Engineer: The target is a PqqD family protein from a Candidatus Competibacteraceae bacterium: MNAVYKRQDRVVTREIAGEVLLVPIHGDVADMNYLFMLNPVSAHIWQRLDGATPVSAIVESVCETFEVDPTQAEQDTSAFLDDLLSSNLLTRVEP

The starting binder is a 122-residue nanobody: QVQLQESGGGLVQAGGSLRLSCAAAGRTSSIDEMGWFRQAPGKEREFVGTMILSTGTTYYADSVKGRFIISRDNAKNTVYLQMNSLKPEDTAVYYCAALVIGPSGGIAIIYWGQGTQVTVSS

Predicted structure:
């Protein structure tokens, strides 16, 4: 899977007490009514959605970092990306 | 889009009881858990308890276990916190929270209410 994605500017990433949180921004004001929480694998993926790294490289990084089965890593990454798209947190980068 | 509104806070004497309500509106069918946090002046927000809506299973912080009871009304997307044997250290702003877990399990959204003040006098 060679697709490339980029995080949207709608959130600020914070790490608090070992948890990775995405805090929504509306104009200059943080929206205090909700936030997103990421598990460790998802946080690892999120940090690599930089508009340049293809999904295949991200999956390899997950396998290396968390010592998980490549097929499972690909499935988990794909499902997480779908969740990010549904939450309007990603943009696909056009070739 | 989930909106939460707490009610039922107030002033109560130590040893007394109070029941808080939290009404959910919006996309309420997507909510996986509803629960309660609290924040005392000068302290960080702390977990009080939660209910898994699909099973009714509840979990509580040790400081409130046996004294606080979470229940719900299935006809009205509403969760309650029954607080018994209240102590001055229970004084805080109580926040309702709703957790929506994405299909992947890797991301979740926490929605917060506005909070309701509970004050326990000695």

How does it sit on the target?

Analyst: The structures and effects I describe are computed predictions, plausible but unverified by measurement. Numbering is sequential along each chain, with no antibody scheme.

The binder's CDR3 runs along a target strand. Binder Gly106, Ala108, Ile110 and framework Trp112 make backbone hydrogen bonds with target Asn39, Met37, Leu35 and Asn33, respectively. Binder Ile107 nestles among target Phe36, Leu38, Phe80 and Asp83, between strand and helix, while binder Ser104 hydrogen-bonds to that aspartate.

Engineer: Does I107F with Y111S make this a better binder?

Analyst: No, a far worse one is predicted. Binder Ile107 fills a mostly hydrophobic pocket and Tyr111 rests on target Tyr34, but the variant has no reliable placement. Phenylalanine may crowd the pocket, and serine gives up an aromatic surface. Either could be responsible.

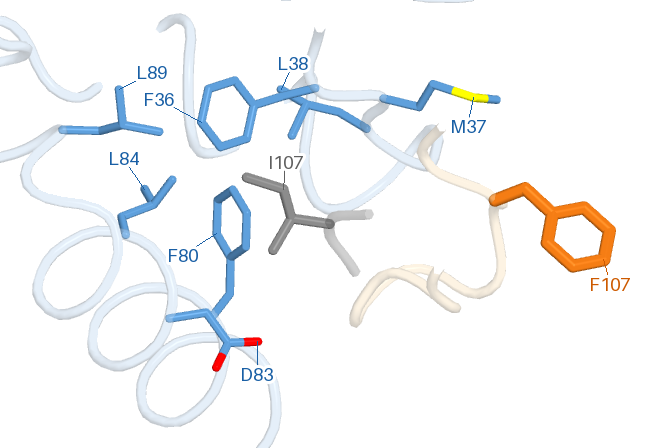
I107F overlaid on the parent's pose near target Phe36, Leu38 and Phe80, with the old side chain gray, the new one orange and target residues blue. Throughout, dashed lines are the polar contacts of just the one model drawn; only those that persist from model to model count as bonds in the text.

Engineer: How does the G106E, I107L variant fare against the parent sequence?

Analyst: It is predicted to fare far worse. The backbone of binder Gly106 bonds to target Asn39 and Ser42, so a long, charged side chain may be awkward there. With no dependable structure for the variant, I cannot separate that from the change in the pocket.

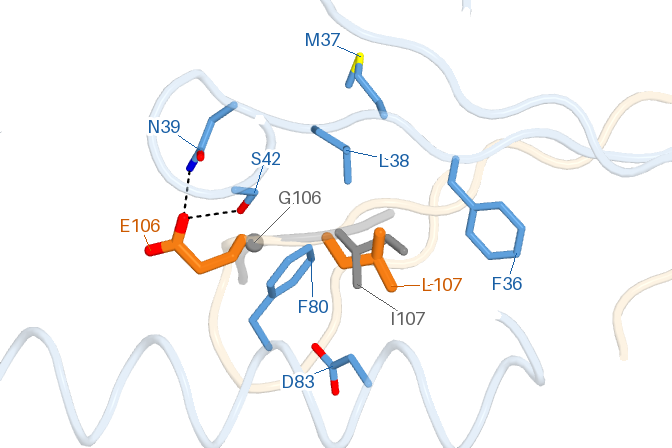
I107L and G106E with target Phe36, Asn39, Ser42 and Phe80.

Engineer: Suppose G102L and I107L are introduced. What happens to binding?

Analyst: It is expected to improve, and this becomes the parent sequence. Binder Leu102 rests against target Asp83, which glycine only grazes. Binder Leu107 keeps isoleucine's pocket contacts and also reaches target Leu84. Either gain could help, and leucine's fit here casts suspicion on G106E in the previous variant.

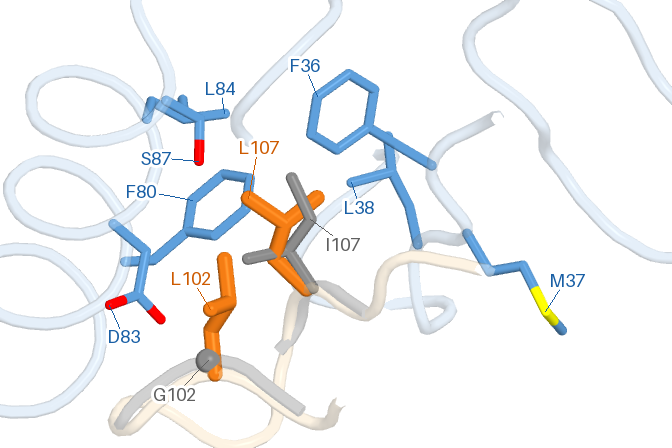
I107L and G102L with target Phe36, Phe80, Asp83 and Leu84.

Engineer: Does the L102H, G106S variant hold the target more tightly?

Analyst: Seemingly not; its predicted grip loosens greatly, and its position becomes uncertain. Histidine replaces the binder leucine lying against target Asp83, while serine adds a polar group where the binder backbone meets target Asn39 and Ser42. Burying either without a good hydrogen-bond partner could be costly.

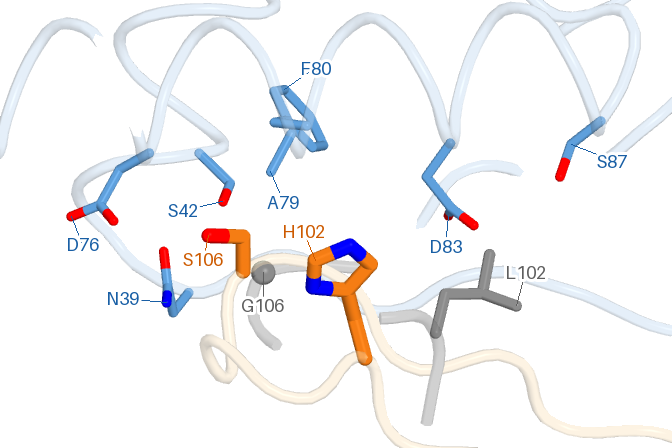
G106S and L102H with target Asn39, Ser42, Phe80 and Asp83.

Engineer: Can G105N with L107I be regarded as beneficial for engaging the target?

Analyst: No, the pair is predicted to be highly detrimental, leaving no trustworthy pose. Binder Gly105 only brushes target Asn39 and Asp83, though its flexibility might matter. Restoring isoleucine at binder position 107 may forfeit the reach to target Leu84, but the starting design docks with isoleucine, so that explanation is incomplete.

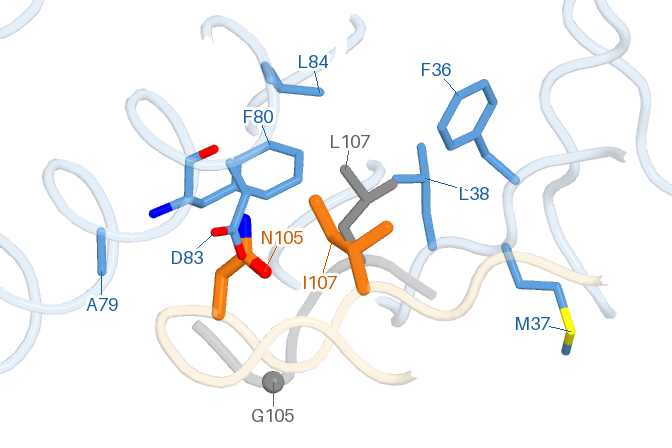
L107I and G105N overlaid on the parent's pose, with target Phe36, Phe80, Asp83 and Leu84.

Engineer: Do G106R and A108S make a better binder?

Analyst: No, a worse one, by prediction. Binder Arg106 keeps the bond to target Ser42, leans on Phe80 and forms a salt bridge with Asp76, but loses glycine's backbone bond to Asn39. Binder Ser108 pairs with target Met37 as alanine does. The salt bridge may not repay the cost of immobilizing arginine and stripping water from it.

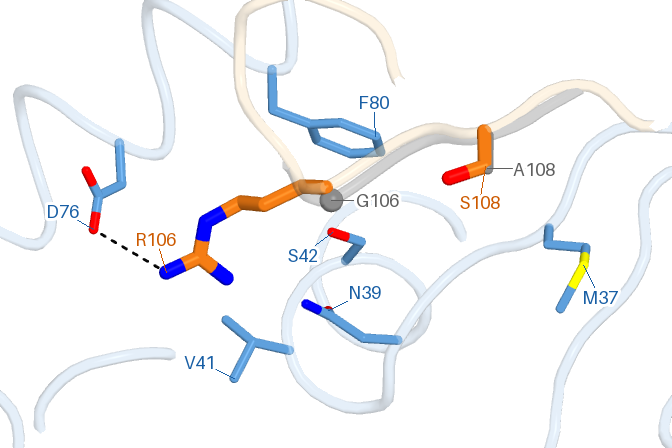
G106R and A108S with target Met37, Ser42, Asp76 and Phe80.

Engineer: How does G106A with A108E compare with the parent sequence?

Analyst: It fares better in the predictions, and both mutations are carried forward. Binder Ala106 also loses the bond to target Asn39, but keeps Ser42 and sets its methyl group against Phe80. Binder Glu108 retains the backbone bond to target Met37 and now packs against it too, probably through its methylene groups. Either added contact could account for the gain.

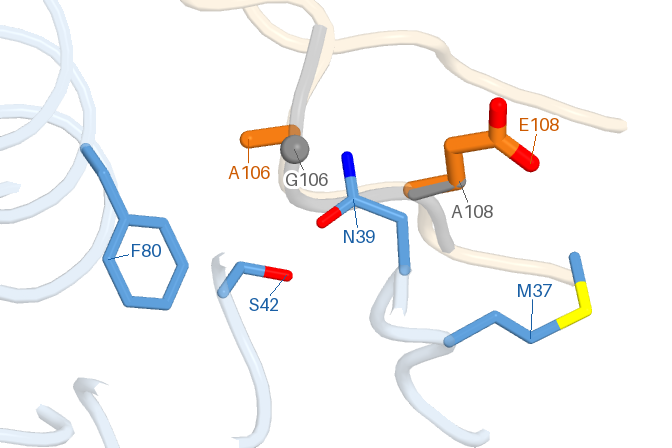
G106A and A108E with target Met37, Asn39, Ser42 and Phe80.

Engineer: What would G105N and E108T do to binding?

Analyst: Little change is predicted, so the parent sequence stays. Binder Asn105 skims target Asn39 and Asp83 as glycine does, and binder Thr108 preserves both the bond and the packing with target Met37. Binder Ser104 gains contact with target Phe80. This suggests that position 108 needs no negative charge, and that L107I is the likelier culprit in its earlier pairing with G105N.

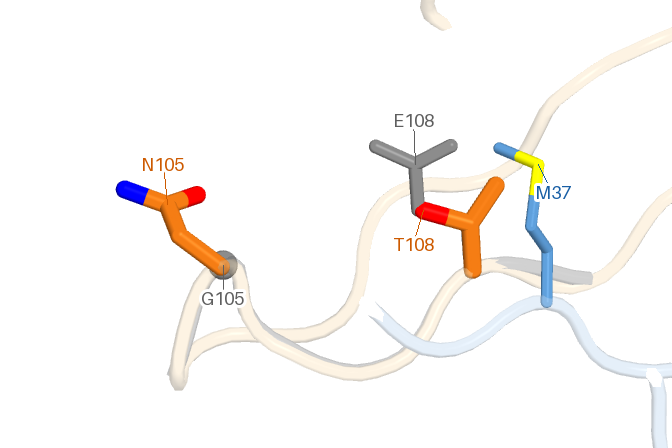
E108T and G105N with target Met37.

Engineer: Does the S54A, E108A variant hold on more tightly?

Analyst: Seemingly not; its modelled grip loosens. Binder position 54, in CDR2, makes no lasting target contact with either residue. Binder Ala108 keeps the backbone bond to target Met37 but loses the packing, which makes E108A the likelier cause. Binder Ser104 again picks up target Phe80, without rescuing the variant.

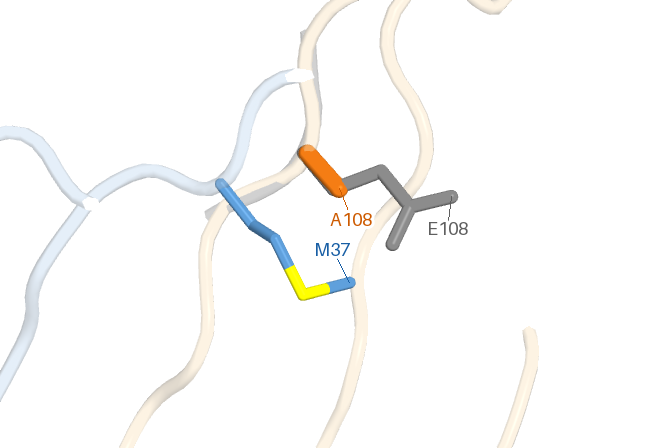
E108A with target Met37.

Engineer: Is A106R with L107I beneficial for engagement?

Analyst: No, it is computed to be very detrimental, with no settled placement. In the parent sequence, binder Ala106 and Leu107 both lie against target Phe80. Enlarging one while moving the other's branch point toward the backbone may spoil their shared fit.

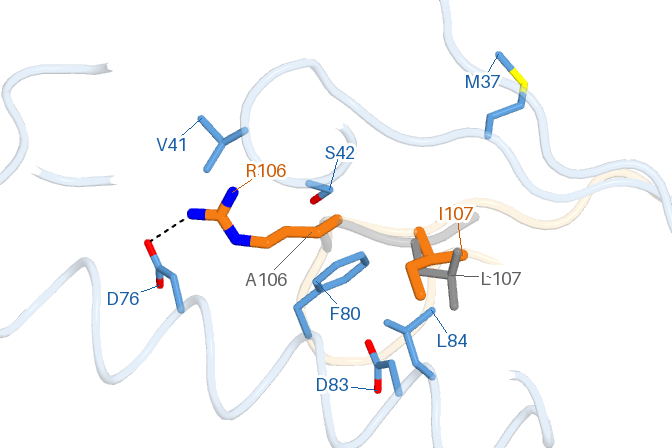
L107I and A106R with target Ser42, Asp76, Phe80 and Leu84.

Engineer: Do S104T and A106V make this a better binder?

Analyst: No, a much worse one is expected, and it cannot be placed with confidence. Binder Ser104 sits against target Ala79 and bonds to Asp83 through both backbone and side chain, while binder Ala106 meets target Phe80. Both replacements branch close to the backbone, where I suspect there is little room.

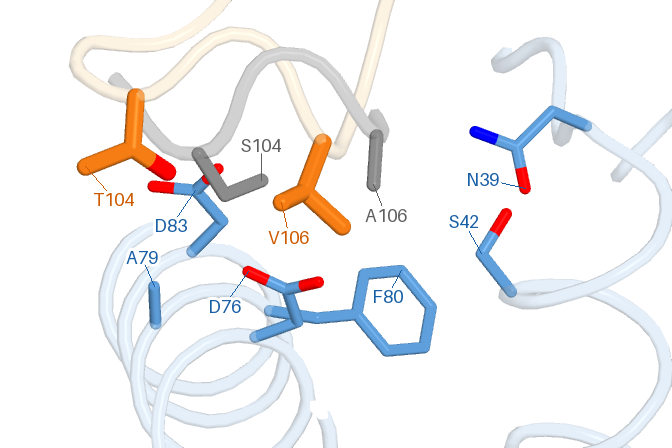
A106V and S104T overlaid on the parent's pose, with target Ser42, Ala79, Phe80 and Asp83.

Engineer: Briefly, how does the L107Q, Y111N variant fare?

Analyst: Far worse than the parent sequence, the predictions say, with no convincing pose. Glutamine puts a polar amide where binder Leu107 meets target Phe36, Phe80 and Leu84. Asparagine removes the binder ring that lies on target Tyr34. Both plausibly sacrifice hydrophobic packing.

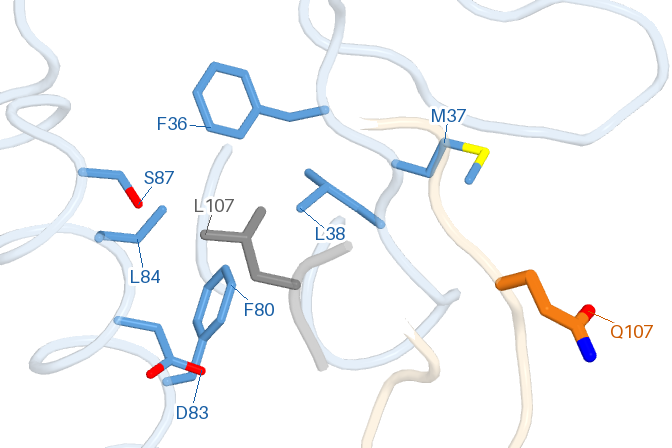
L107Q overlaid on the parent's pose, with target Phe36, Phe80 and Leu84.

Engineer: Suppose P103H and I109V go in. What happens?

Analyst: Predicted binding weakens sharply. Binder His103 gains a backbone hydrogen bond to target Asp83, which proline hardly reaches, and binder Val109 still contacts target Tyr34 and Phe36. These contacts do not explain the drop. Losing proline's rigidity or some of isoleucine's bulk might.

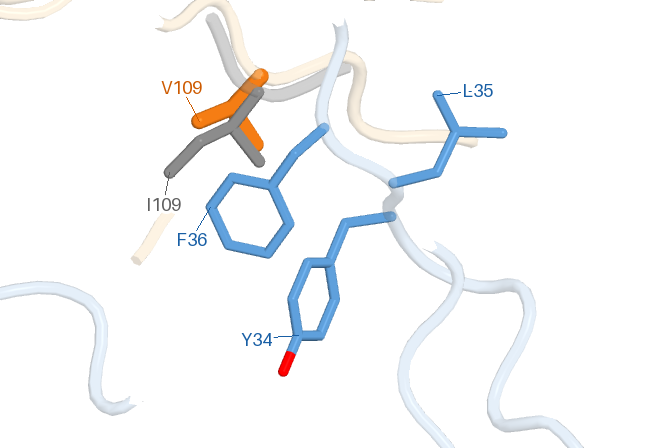
I109V with target Tyr34, Leu35 and Phe36.

Engineer: Does the L102F, L107V variant grip more tightly?

Analyst: Seemingly not; its computed grip is far looser, and no clear docking emerges. Valine may be too short to fill the space binder Leu107 occupies among target Phe36, Phe80 and Leu84. A rigid ring at binder position 102 may also fit less well than leucine beside target Asp83.

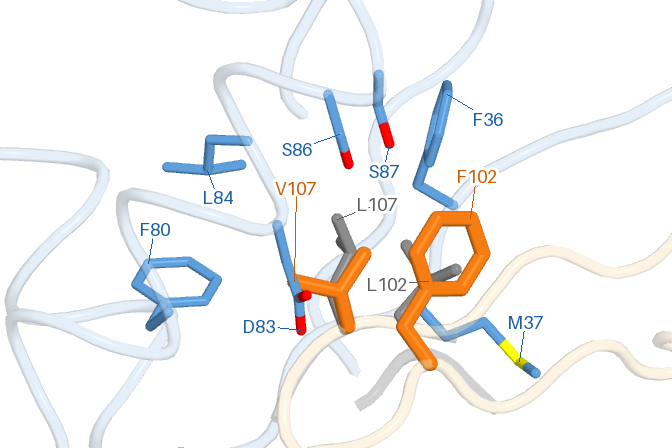
L107V and L102F overlaid on the parent's pose, with target Phe36, Phe80, Asp83 and Leu84.

Engineer: Can L99R with G105K be regarded as beneficial?

Analyst: Yes, it is predicted to be beneficial, and both join the parent sequence. The contacts give no clear reason. Binder Arg99 loses leucine's faint touch on target Met37, and binder Lys105, like glycine, only brushes target Asn39 and Asp83. Elsewhere, binder Ser104 gains packing on target Phe80, while binder Glu108 loses its packing on target Met37. Added positive charge might suit the acidic target helix from a distance, but that is conjecture.

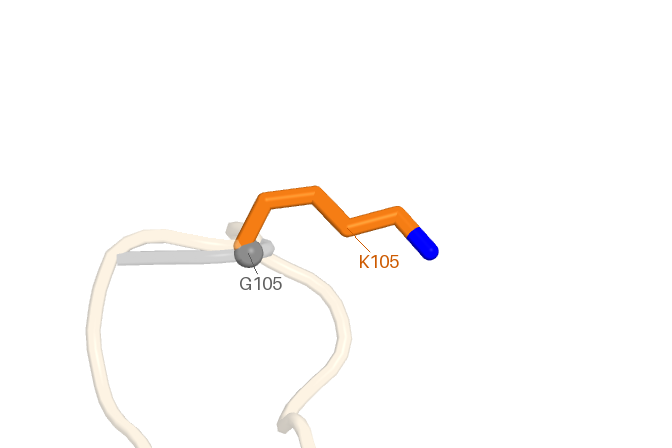
G105K, with no target residue close enough to be drawn.

Engineer: Do S104F and Y111R make a better binder?

Analyst: No, a far worse one is predicted, without a credible pose. Phenylalanine lacks the hydroxyl that binder Ser104 offers target Asp83, and may collide with target Ala79 and Phe80. Arginine replaces the binder ring against target Tyr34 with a flexible, charged chain. Either could do the damage.

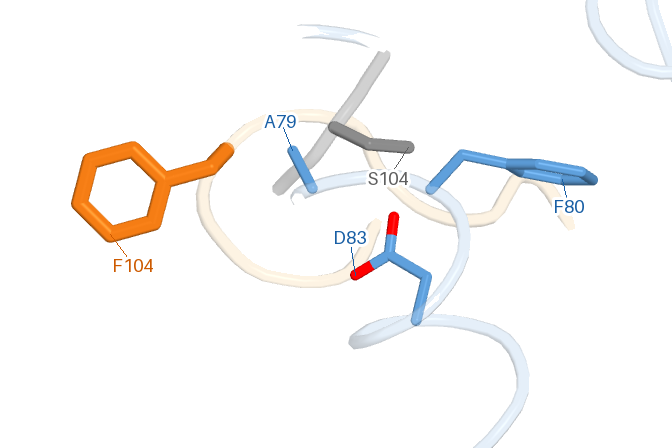
S104F overlaid on the parent's pose, with target Ala79, Phe80 and Asp83.

Engineer: How does A106E with E108S fare against the parent sequence?

Analyst: Far worse, as modelled. Binder Glu106 keeps alanine's contacts with target Ser42 and Phe80 and adds a hydrogen bond to Asn39, but brings its negative charge close to target Asp76. Repulsion there would also fit the earlier G106E result. Binder Ser108 keeps the backbone bond to target Met37. Binder Leu107 gains target Leu38, while binder Trp112 loses its packing on target Tyr34 and Leu35, suggesting a shift along the interface.

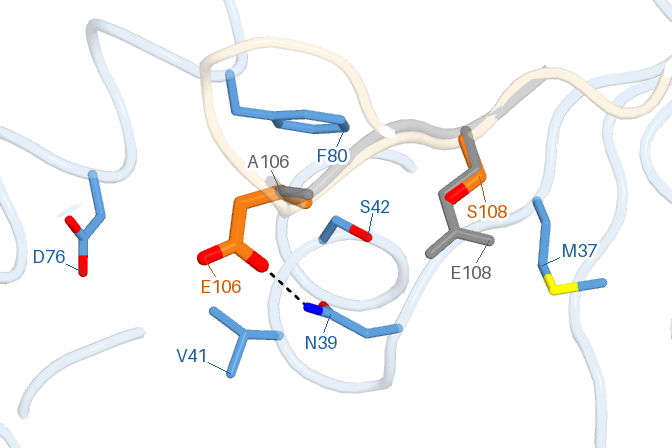
A106E and E108S with target Met37, Asn39, Asp76 and Phe80.

Engineer: Which design is best overall?

Analyst: The one carrying L99R, G102L, G105K, G106A, I107L and A108E. It is predicted to be far better than the start, with a confidently modelled interface: QVQLQESGGGLVQAGGSLRLSCAAAGRTSSIDEMGWFRQAPGKEREFVGTMILSTGTTYYADSVKGRFIISRDNAKNTVYLQMNSLKPEDTAVYYCAARVILPSKALEIIYWGQGTQVTVSS

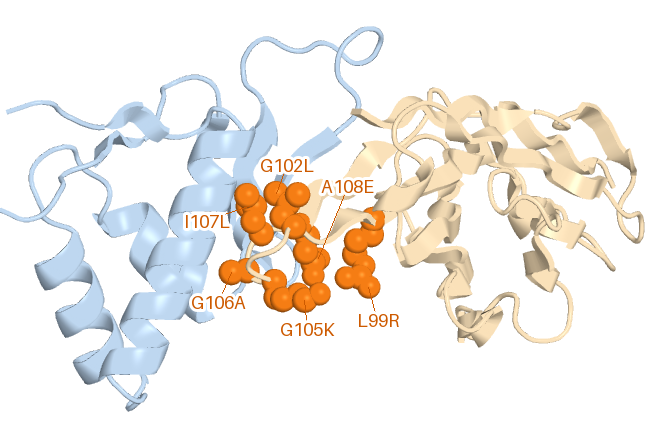
The final complex, with the target pale blue, the binder pale orange and side chains that differ from the start as orange spheres.

Engineer: What does this target want from a binder?

Analyst: The predictions favor a binder that pairs with the target's strand and packs against the neighboring helix. The backbones of binder residues 108, 110 and 112 bond to target Met37, Leu35 and Asn33, while hydrophobic and aromatic side chains at binder positions 109 to 112 cover target Tyr34 through Met37.

Toward the helix, they favor binder Leu107 in the pocket lined by target Phe36, Phe80 and Leu84, with a small alanine at 106 beside it. Binder Ser104 supplies hydrogen bonds to target Asp83, and binder Leu102 rests against it. Glutamate or threonine appears acceptable at binder position 108, and positive charge at 99 or 105 may help.

Because the mutations come in pairs, these individual preferences are inferences. With that caution, the predictions argue against shorter, polar or aromatic replacements for binder Leu107, enlarging Ser104, removing the Tyr111 ring, or combining P103H with I109V. They also disfavor going larger than alanine at binder position 106, particularly with a negative charge near target Asp76.